The target is UDP-N-acetylglucosamine acyltransferase from Sphingomonadaceae, or possibly one domain of it.

Target sequence: MKSSLKIFSVASAVFLTGCSAAPLNFTPSNVARSTHRLDAALISTNVTVASKDEQTGKMNTAGAEADVASLWKSTLDDALVRMALFRDDSPRKLSLIVKILELDIQSLGYKAATTATYELVDRNTGQTVYSTKIQTHGGASDYVGVNRSRKSGSRSVQANIEEFLRQVENAQLPQV

Starting minibinder sequence: SPSAIQAALDDNLEGWEEDEAEEVKEFLEEMRKYRKERKKQGLQDTPEAAAEDERVKREMWERMMQRRRERLAAAQ

In silico complex, binder last:
Amino acid sequence: MKSSLKIFSVASAVFLTGCSAAPLNFTPSNVARSTHRLDAALISTNVTVASKDEQTGKMNTAGAEADVASLWKSTLDDALVRMALFRDDSPRKLSLIVKILELDIQSLGYKAATTATYELVDRNTGQTVYSTKIQTHGGASDYVGVNRSRKSGSRSVQANIEEFLRQVENAQLPQV
Amino acid sequence: SPSAIQAALDDNLEGWEEDEAEEVKEFLEEMRKYRKERKKQGLQDTPEAAAEDERVKREMWERMMQRRRERLAAAQ
């Protein structure tokens, strides 16, 4: 039984070698410098795929979960630096915690939905100072189905990150 | 070439995240178990329950930060 599973996994890898897969790309299309700053420093960003009992939809990241989380984190970190929203010298130290609740990069579909929660947590107190849950969609057309689903998935995540950046720019942090 | 650049960036960031990522994973798992138990008990619809949930989250966060401090101190 377990040997059959390993053989099946190898066959799947060989199958994908026959096609050029589109790279995942979550980069927002335009990140403008914010017109103001939040009085807080962002110390860390953590991106995690939510446990199955917390997921709200399809979770098709087969074999790419770590790559998805890592790319999502690096995309957020880069975008937030370019946006210049946070102040590195603020005594208020925050962590950004992202849980992915729904994401599909493998179903061969033309459309994908992405749902994630984004929380800013005060590192000193553990208080959640900002929280939002965002669902977005992306679409793509491509003759190669793996490329199509990776593009539509990427676009849905790109939209999710863009919406978070728009929302967090206007966040109202509780008074210290 | 672009893929190699992205992989190098991921390697550098991964080391930094490992120093904290395990503690955050533990915190999230503790919160998940707590919320699952609260749902079984049906105690989630009042302002008092929400305040209790926030107090519990702050306690779990403090324990997570303490575990991180201890690991960093032990690595010295």

Every structure here is computed, and every effect on binding is a judgment drawn from a predicted interface, not a measurement.

The first candidate carries Met65Lys, in the binder's second helix. Binding is predicted to worsen greatly relative to the starting design, which serves as the reference. Methionine packs against the target's Arg123, whereas with lysine the binder finds no reliable placement. A likely reason is that a greasy side chain can lie along an arginine, while a second positive charge repels it.

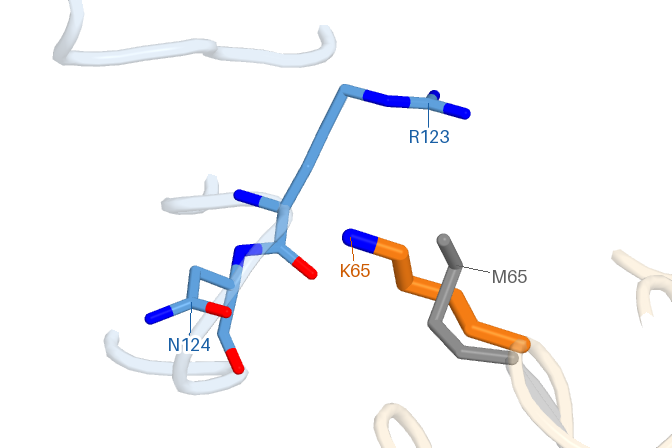
Met65Lys overlaid on the reference pose near the target's Arg123 and Asn124, with the old side chain in gray, the new one in orange and target residues in blue. The close-ups each come from a single predicted structure, whose polar contacts are dashed; the description keeps to bonds found in a majority of the models.

When Gln44Leu is introduced into the binder's loop, the modelled complex is much weaker. The glutamine has no lasting contact with the target, yet the leucine variant cannot be placed with confidence. The contacts do not explain this result.

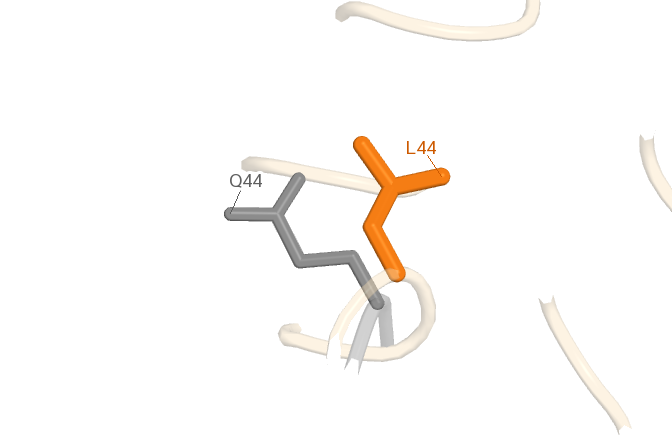
Gln44Leu overlaid on the reference pose, with no target residue near enough to show.

In terms of predicted binding, Arg58Asp, in the second helix, is a large step backward. The arginine hydrogen-bonds to the backbone of the target's Thr125 and rests against that residue and Gly126. Aspartate is shorter, opposite in charge and unable to donate the same bond, which may be why no dependable pose emerges.

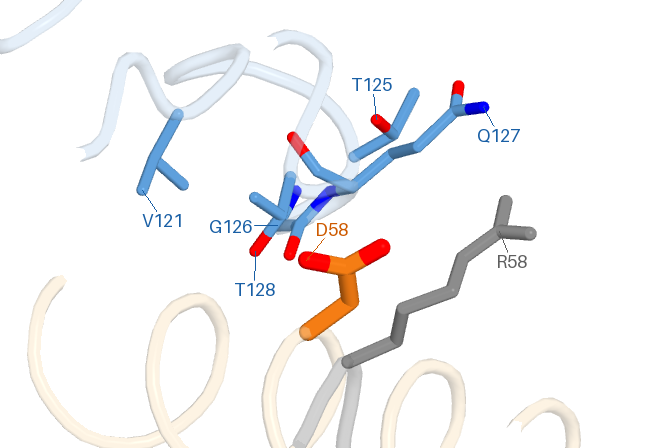
Arg58Asp overlaid on the reference pose, beside target residues Val121 and Thr125 to Thr128.

Judged against the reference, the modelled hold of Glu62Ala, also in the second helix, is much firmer. The glutamate only grazes the target's Asn124, and alanine makes no regular contact. The gains appear in the binder's first helix, where Trp16 now packs on the target's Leu42 and Asp77, and Glu17 forms a backbone-to-backbone hydrogen bond with the target's Ile43. Trimming a charged side chain that contributes little may let the binder settle better, and alanine also favors a helix. This candidate becomes the reference.

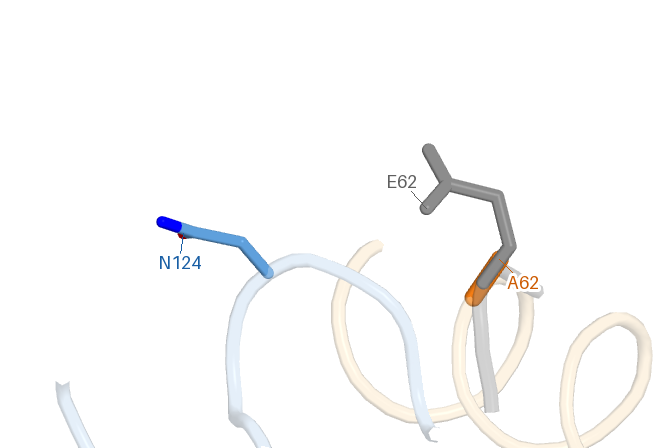
Glu62Ala beside the target's Asn124.

The predicted affinity of Met65Lys, now tried alongside Ala62, comes out far behind. Where methionine packs on the target's Arg123, lysine merely brushes Arg123 and Asn124. The binder shifts, and its Trp16 loses the target's Leu42, Ser44 and Asp77. Seeing this outcome in two backgrounds supports the inference that a positive charge is unwelcome here.

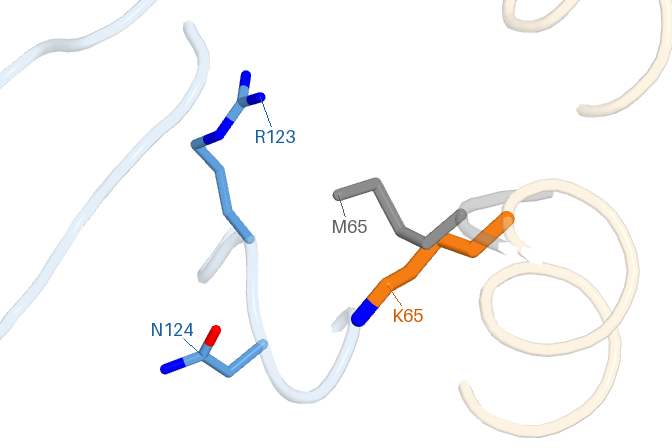
Met65Lys beside the target's Arg123 and Asn124.

Following Leu28Asn, in the first helix, the target is expected to be bound less well than by the reference. Leucine packs on the target's strand residues Thr48, Ile97 and Lys99, while asparagine only skims these and Asn46. The binder's Glu17 gains a salt bridge with the target's Lys73 but also nears the like-charged Asp77, and the binder's Trp16 loses the target's Leu42, Ser44 and Asp77. In this pose, asparagine seems to give up packing without earning a hydrogen bond in return.

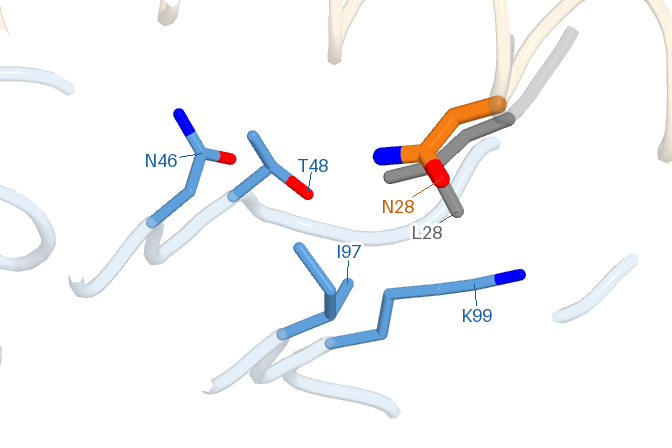
Leu28Asn among the target's Asn46, Thr48, Ile97 and Lys99.

With Met64Phe, in the second helix, computed binding worsens sharply. Neither side chain keeps in touch with the target, but the pose moves and the binder's Trp16 comes away from the target's Leu42, Ile43 and Ser44. The effect is presumably indirect, perhaps because a rigid ring alters how the binder's own helices fit together.

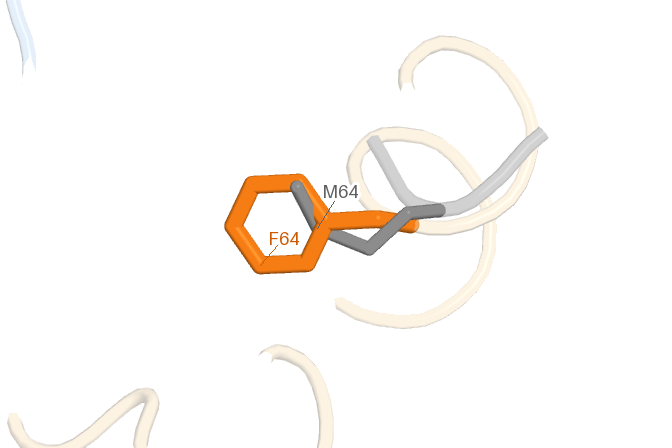
Met64Phe, with no target residue near enough to show.

When Glu20Trp is introduced into the first helix, the predicted complex is far weaker. Glutamate hydrogen-bonds to the target's Ser44 and forms a salt bridge with Arg123. Tryptophan does neither and makes only glancing contact with Ser44 and Ser95. The binder moves, and its Trp16 loses the target's Leu42, Ile43 and Asp77. The large ring apparently fits this site too poorly to repay the lost polar contacts.

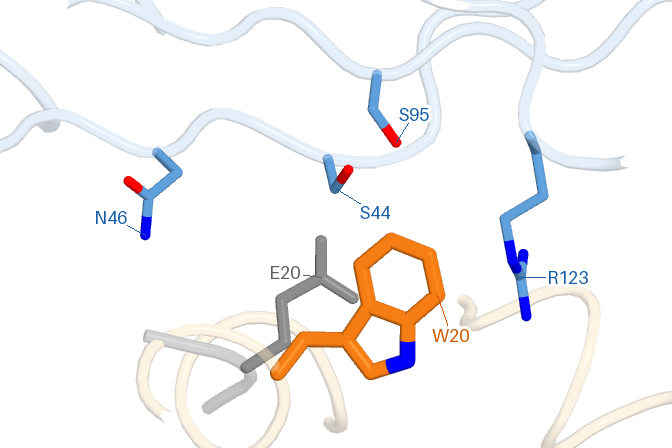
Glu20Trp near the target's Ser44, Asn46, Ser95 and Arg123.

For predicted binding, Met65Phe is an improvement over the reference. Phenylalanine packs on the target's Arg123 as methionine does, and a flat aromatic ring is a good partner for arginine's positively charged end. The pose shifts, and the binder's Arg69 gains a hydrogen bond to the backbone of that same Arg123. The binder's Trp16 leaves the target's Leu42, Ile43 and Ser44, so losing those contacts need not be costly in itself. The reference now carries both Glu62Ala and Met65Phe.

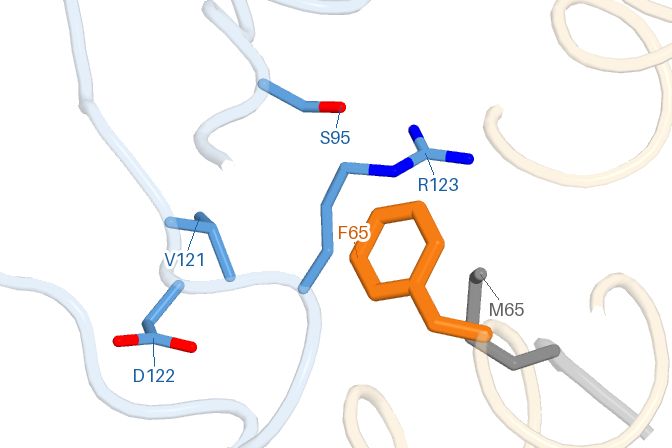
Met65Phe near the target's Ser95, Val121, Asp122 and Arg123.

Set against this reference, the computed grip of Arg32Tyr, in the first helix, is much looser. Arginine packs on Asp53 and Glu54, an acidic pair in a target helix, and forms a salt bridge with Asp53. With tyrosine there is no trustworthy pose. A neutral ring probably cannot stand in for a long, positive side chain facing this negative patch.

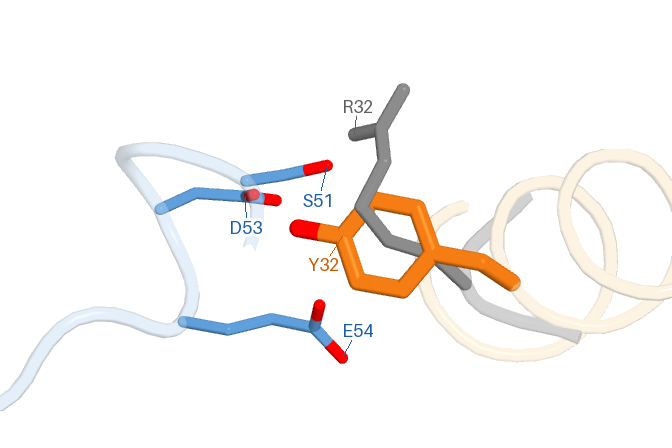
Arg32Tyr overlaid on the reference pose, near the target's Ser51, Asp53 and Glu54.

The expected affinity of Glu20Gln falls far behind that of the reference. Glutamine has nearly the shape of glutamate and could in principle still hydrogen-bond to the target's Ser44, but it cannot form the salt bridge to Arg123. The model finds no convincing placement. Losing that charge pair with nothing to make up for it is a plausible cause.

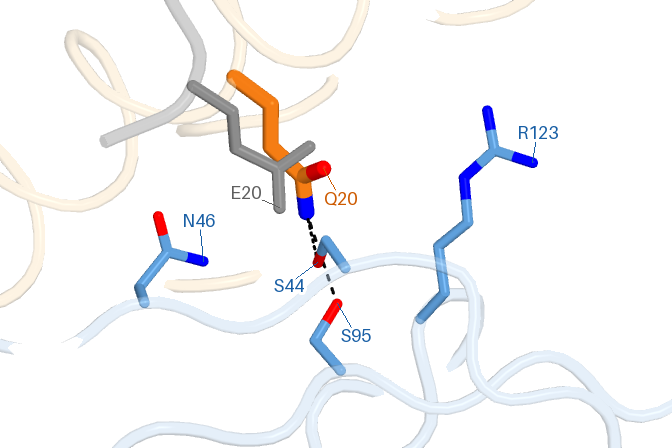
Glu20Gln near the target's Ser44, Asn46, Ser95 and Arg123.

Following Trp61Pro, in the second helix, the target is predicted to be bound far less well. Tryptophan covers the target's Ile97, Val121 and Gly126, a largely nonpolar surface, and the proline variant has no reliable pose. Proline removes most of that coverage and also tends to break helices, so either effect could contribute.

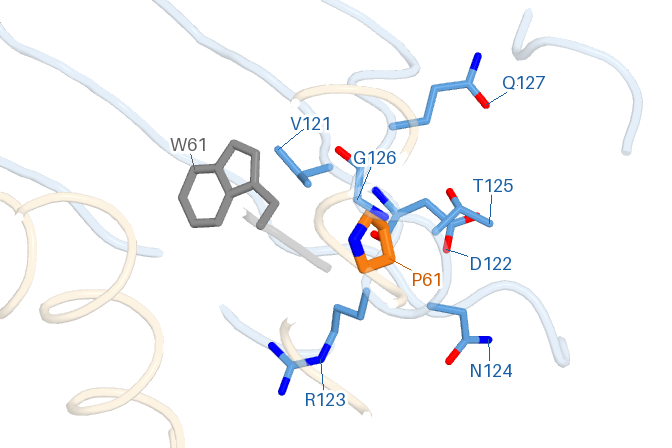
Trp61Pro overlaid on the reference pose, beside the target stretch from Val121 to Gln127.

With Leu28Asn, tried this time in the presence of Phe65, predicted binding improves. Leucine here packs on the target's Thr48 and Lys99, and asparagine instead hydrogen-bonds to Thr48. The pose shifts, giving the binder's Glu20 a hydrogen bond to the target's Asn46, while the binder's Arg35 forms a salt bridge with the target's Asp53 and packs on Glu54. In exchange, the binder's Arg32 lets go of Asp53, and its Val24 leaves the target's Ile97.

The two backgrounds in which Leu28Asn is tried differ only at position 65, yet the outcomes are opposite. A small polar side chain seems to pay off only when the pose offers it a partner. Leu28Asn joins Glu62Ala and Met65Phe in the reference.

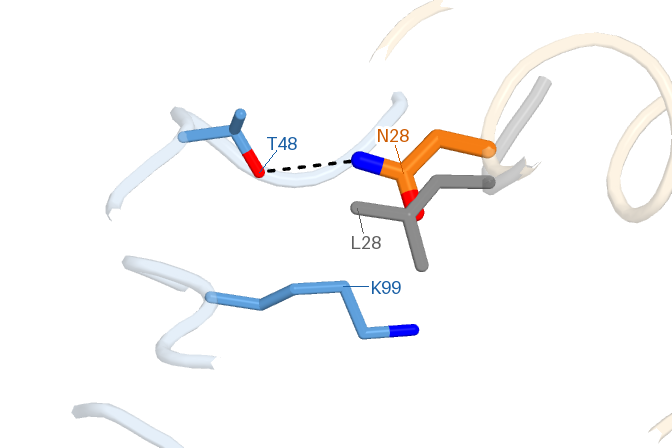
Leu28Asn beside the target's Thr48 and Lys99.

When Gln44Leu is introduced into this reference, the modelled complex is essentially no different, and the change is not kept. Neither residue has a persistent contact with the target. The contacts give no reason why this loop change is tolerated here but not in the starting design.

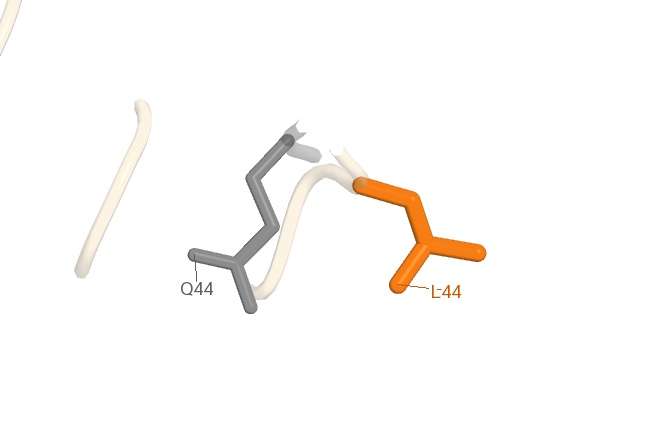
Gln44Leu, with no target residue near enough to show.

In predicted binding, Glu20Ile is neither a clear gain nor a clear loss. Glutamate's hydrogen bonds to the target's Ser44 and Asn46 give way to isoleucine packing on the same residues. The salt bridge from position 20 disappears, but the binder's Glu18 now pairs with the target's Arg123. Elsewhere, the binder's Glu17 approaches the target's like-charged Asp77, its Asn28 loses the bond to Thr48, and its Arg32 leaves Ser51. Glutamate at position 20 is therefore replaceable in this background, perhaps because compact packing and a substitute salt bridge compensate. The reference keeps Glu20.

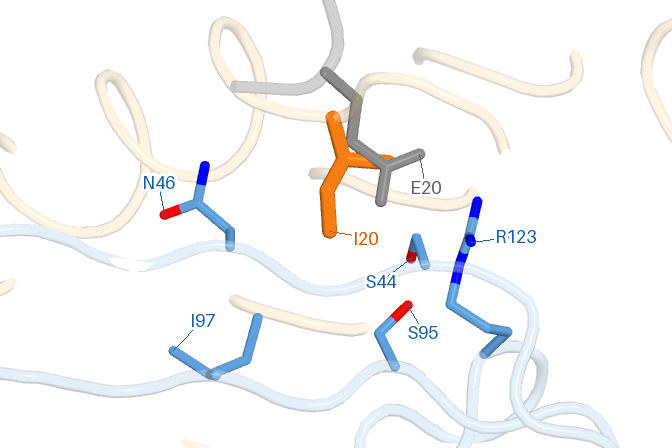
Glu20Ile near the target's Ser44, Asn46, Ser95, Ile97 and Arg123.

Compared with the reference, the computed hold of Gln6Glu is neither firmer nor looser. This position, early in the first helix, makes no steady contact with the target in either form, so the added charge probably has little to act on. The change is not carried forward.

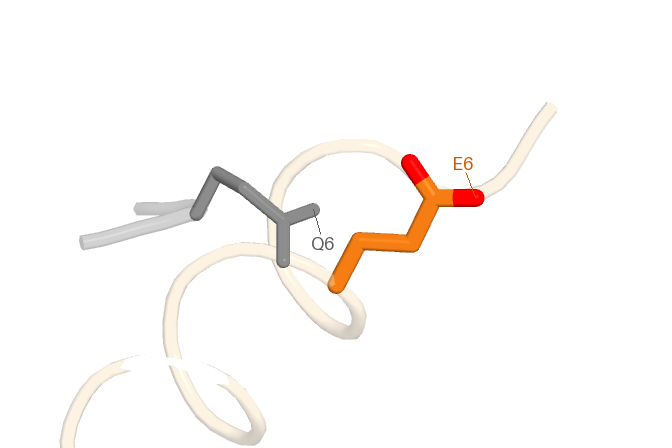
Gln6Glu with the old binder overlaid on the new pose, and no target residue near enough to show.

The predicted affinity of Trp61Val comes out far behind. Valine still packs on the target's Val121 and Gly126, but it no longer reaches Ile97, and the pose shifts. Taken with the proline result, this suggests that the site needs a broad side chain and that nonpolar character alone is not enough.

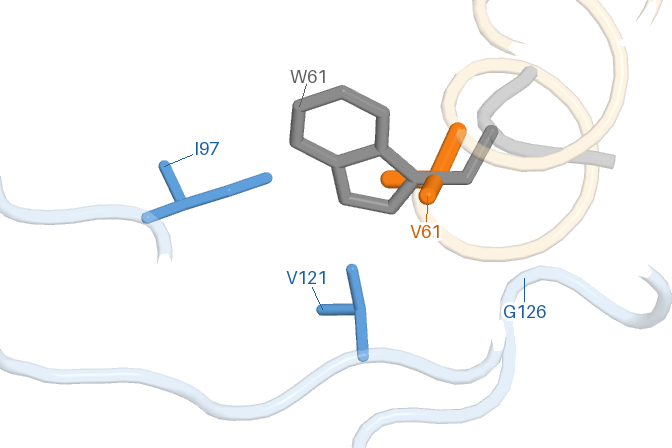
Trp61Val beside the target's Ile97, Val121 and Gly126.

The best design overall combines Leu28Asn, Glu62Ala and Met65Phe. It is predicted to bind far better than the starting design, and its interface is modelled with confidence.

Final sequence: SPSAIQAALDDNLEGWEEDEAEEVKEFNEEMRKYRKERKKQGLQDTPEAAAEDERVKREMWARMFQRRRERLAAAQ

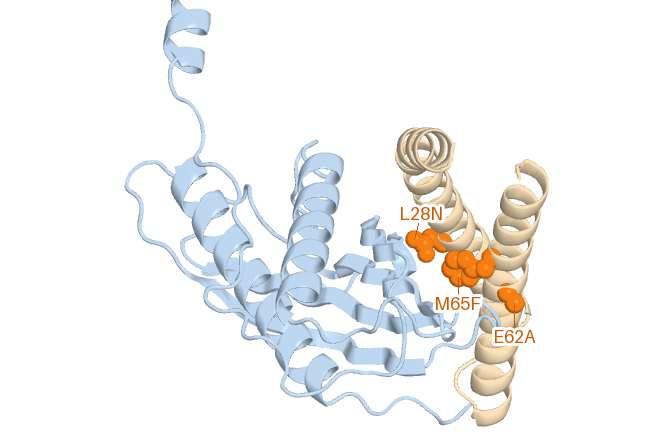
The whole final complex, with the target in pale blue, the binder in pale orange and the side chains that differ from the start as orange spheres.

For this target, the predictions favor a second helix that sets large rings against the strands and the adjoining loop: tryptophan at binder position 61 over the target's Ile97, Val121 and Gly126, and phenylalanine at 65 against Arg123. Around them, the binder's Arg58 rests on the target's Gly126 and Gln127, its Lys57 pairs with Glu119, and its Arg69 bonds to the backbone of Arg123. Position 62 does better with alanine than with glutamate.

On the first helix, the predictions favor glutamate at 20, engaging the target's Ser44, Asn46 and Arg123, although isoleucine does about as well in the final background. The binder's Val24 packs on the target's Asn46, and asparagine at 28 is preferred when it can hydrogen-bond to Thr48. Arginines at 32 and 35 suit the target region from Ser51 to the acidic Asp53 and Glu54.

The changes to avoid, by these predictions, are lysine at 65, aspartate at 58, valine or proline at 61, tryptophan or glutamine at 20, tyrosine at 32 and phenylalanine at 64. Since positions 28 and 44 give different results in different backgrounds, each change is best judged in the design that will carry it.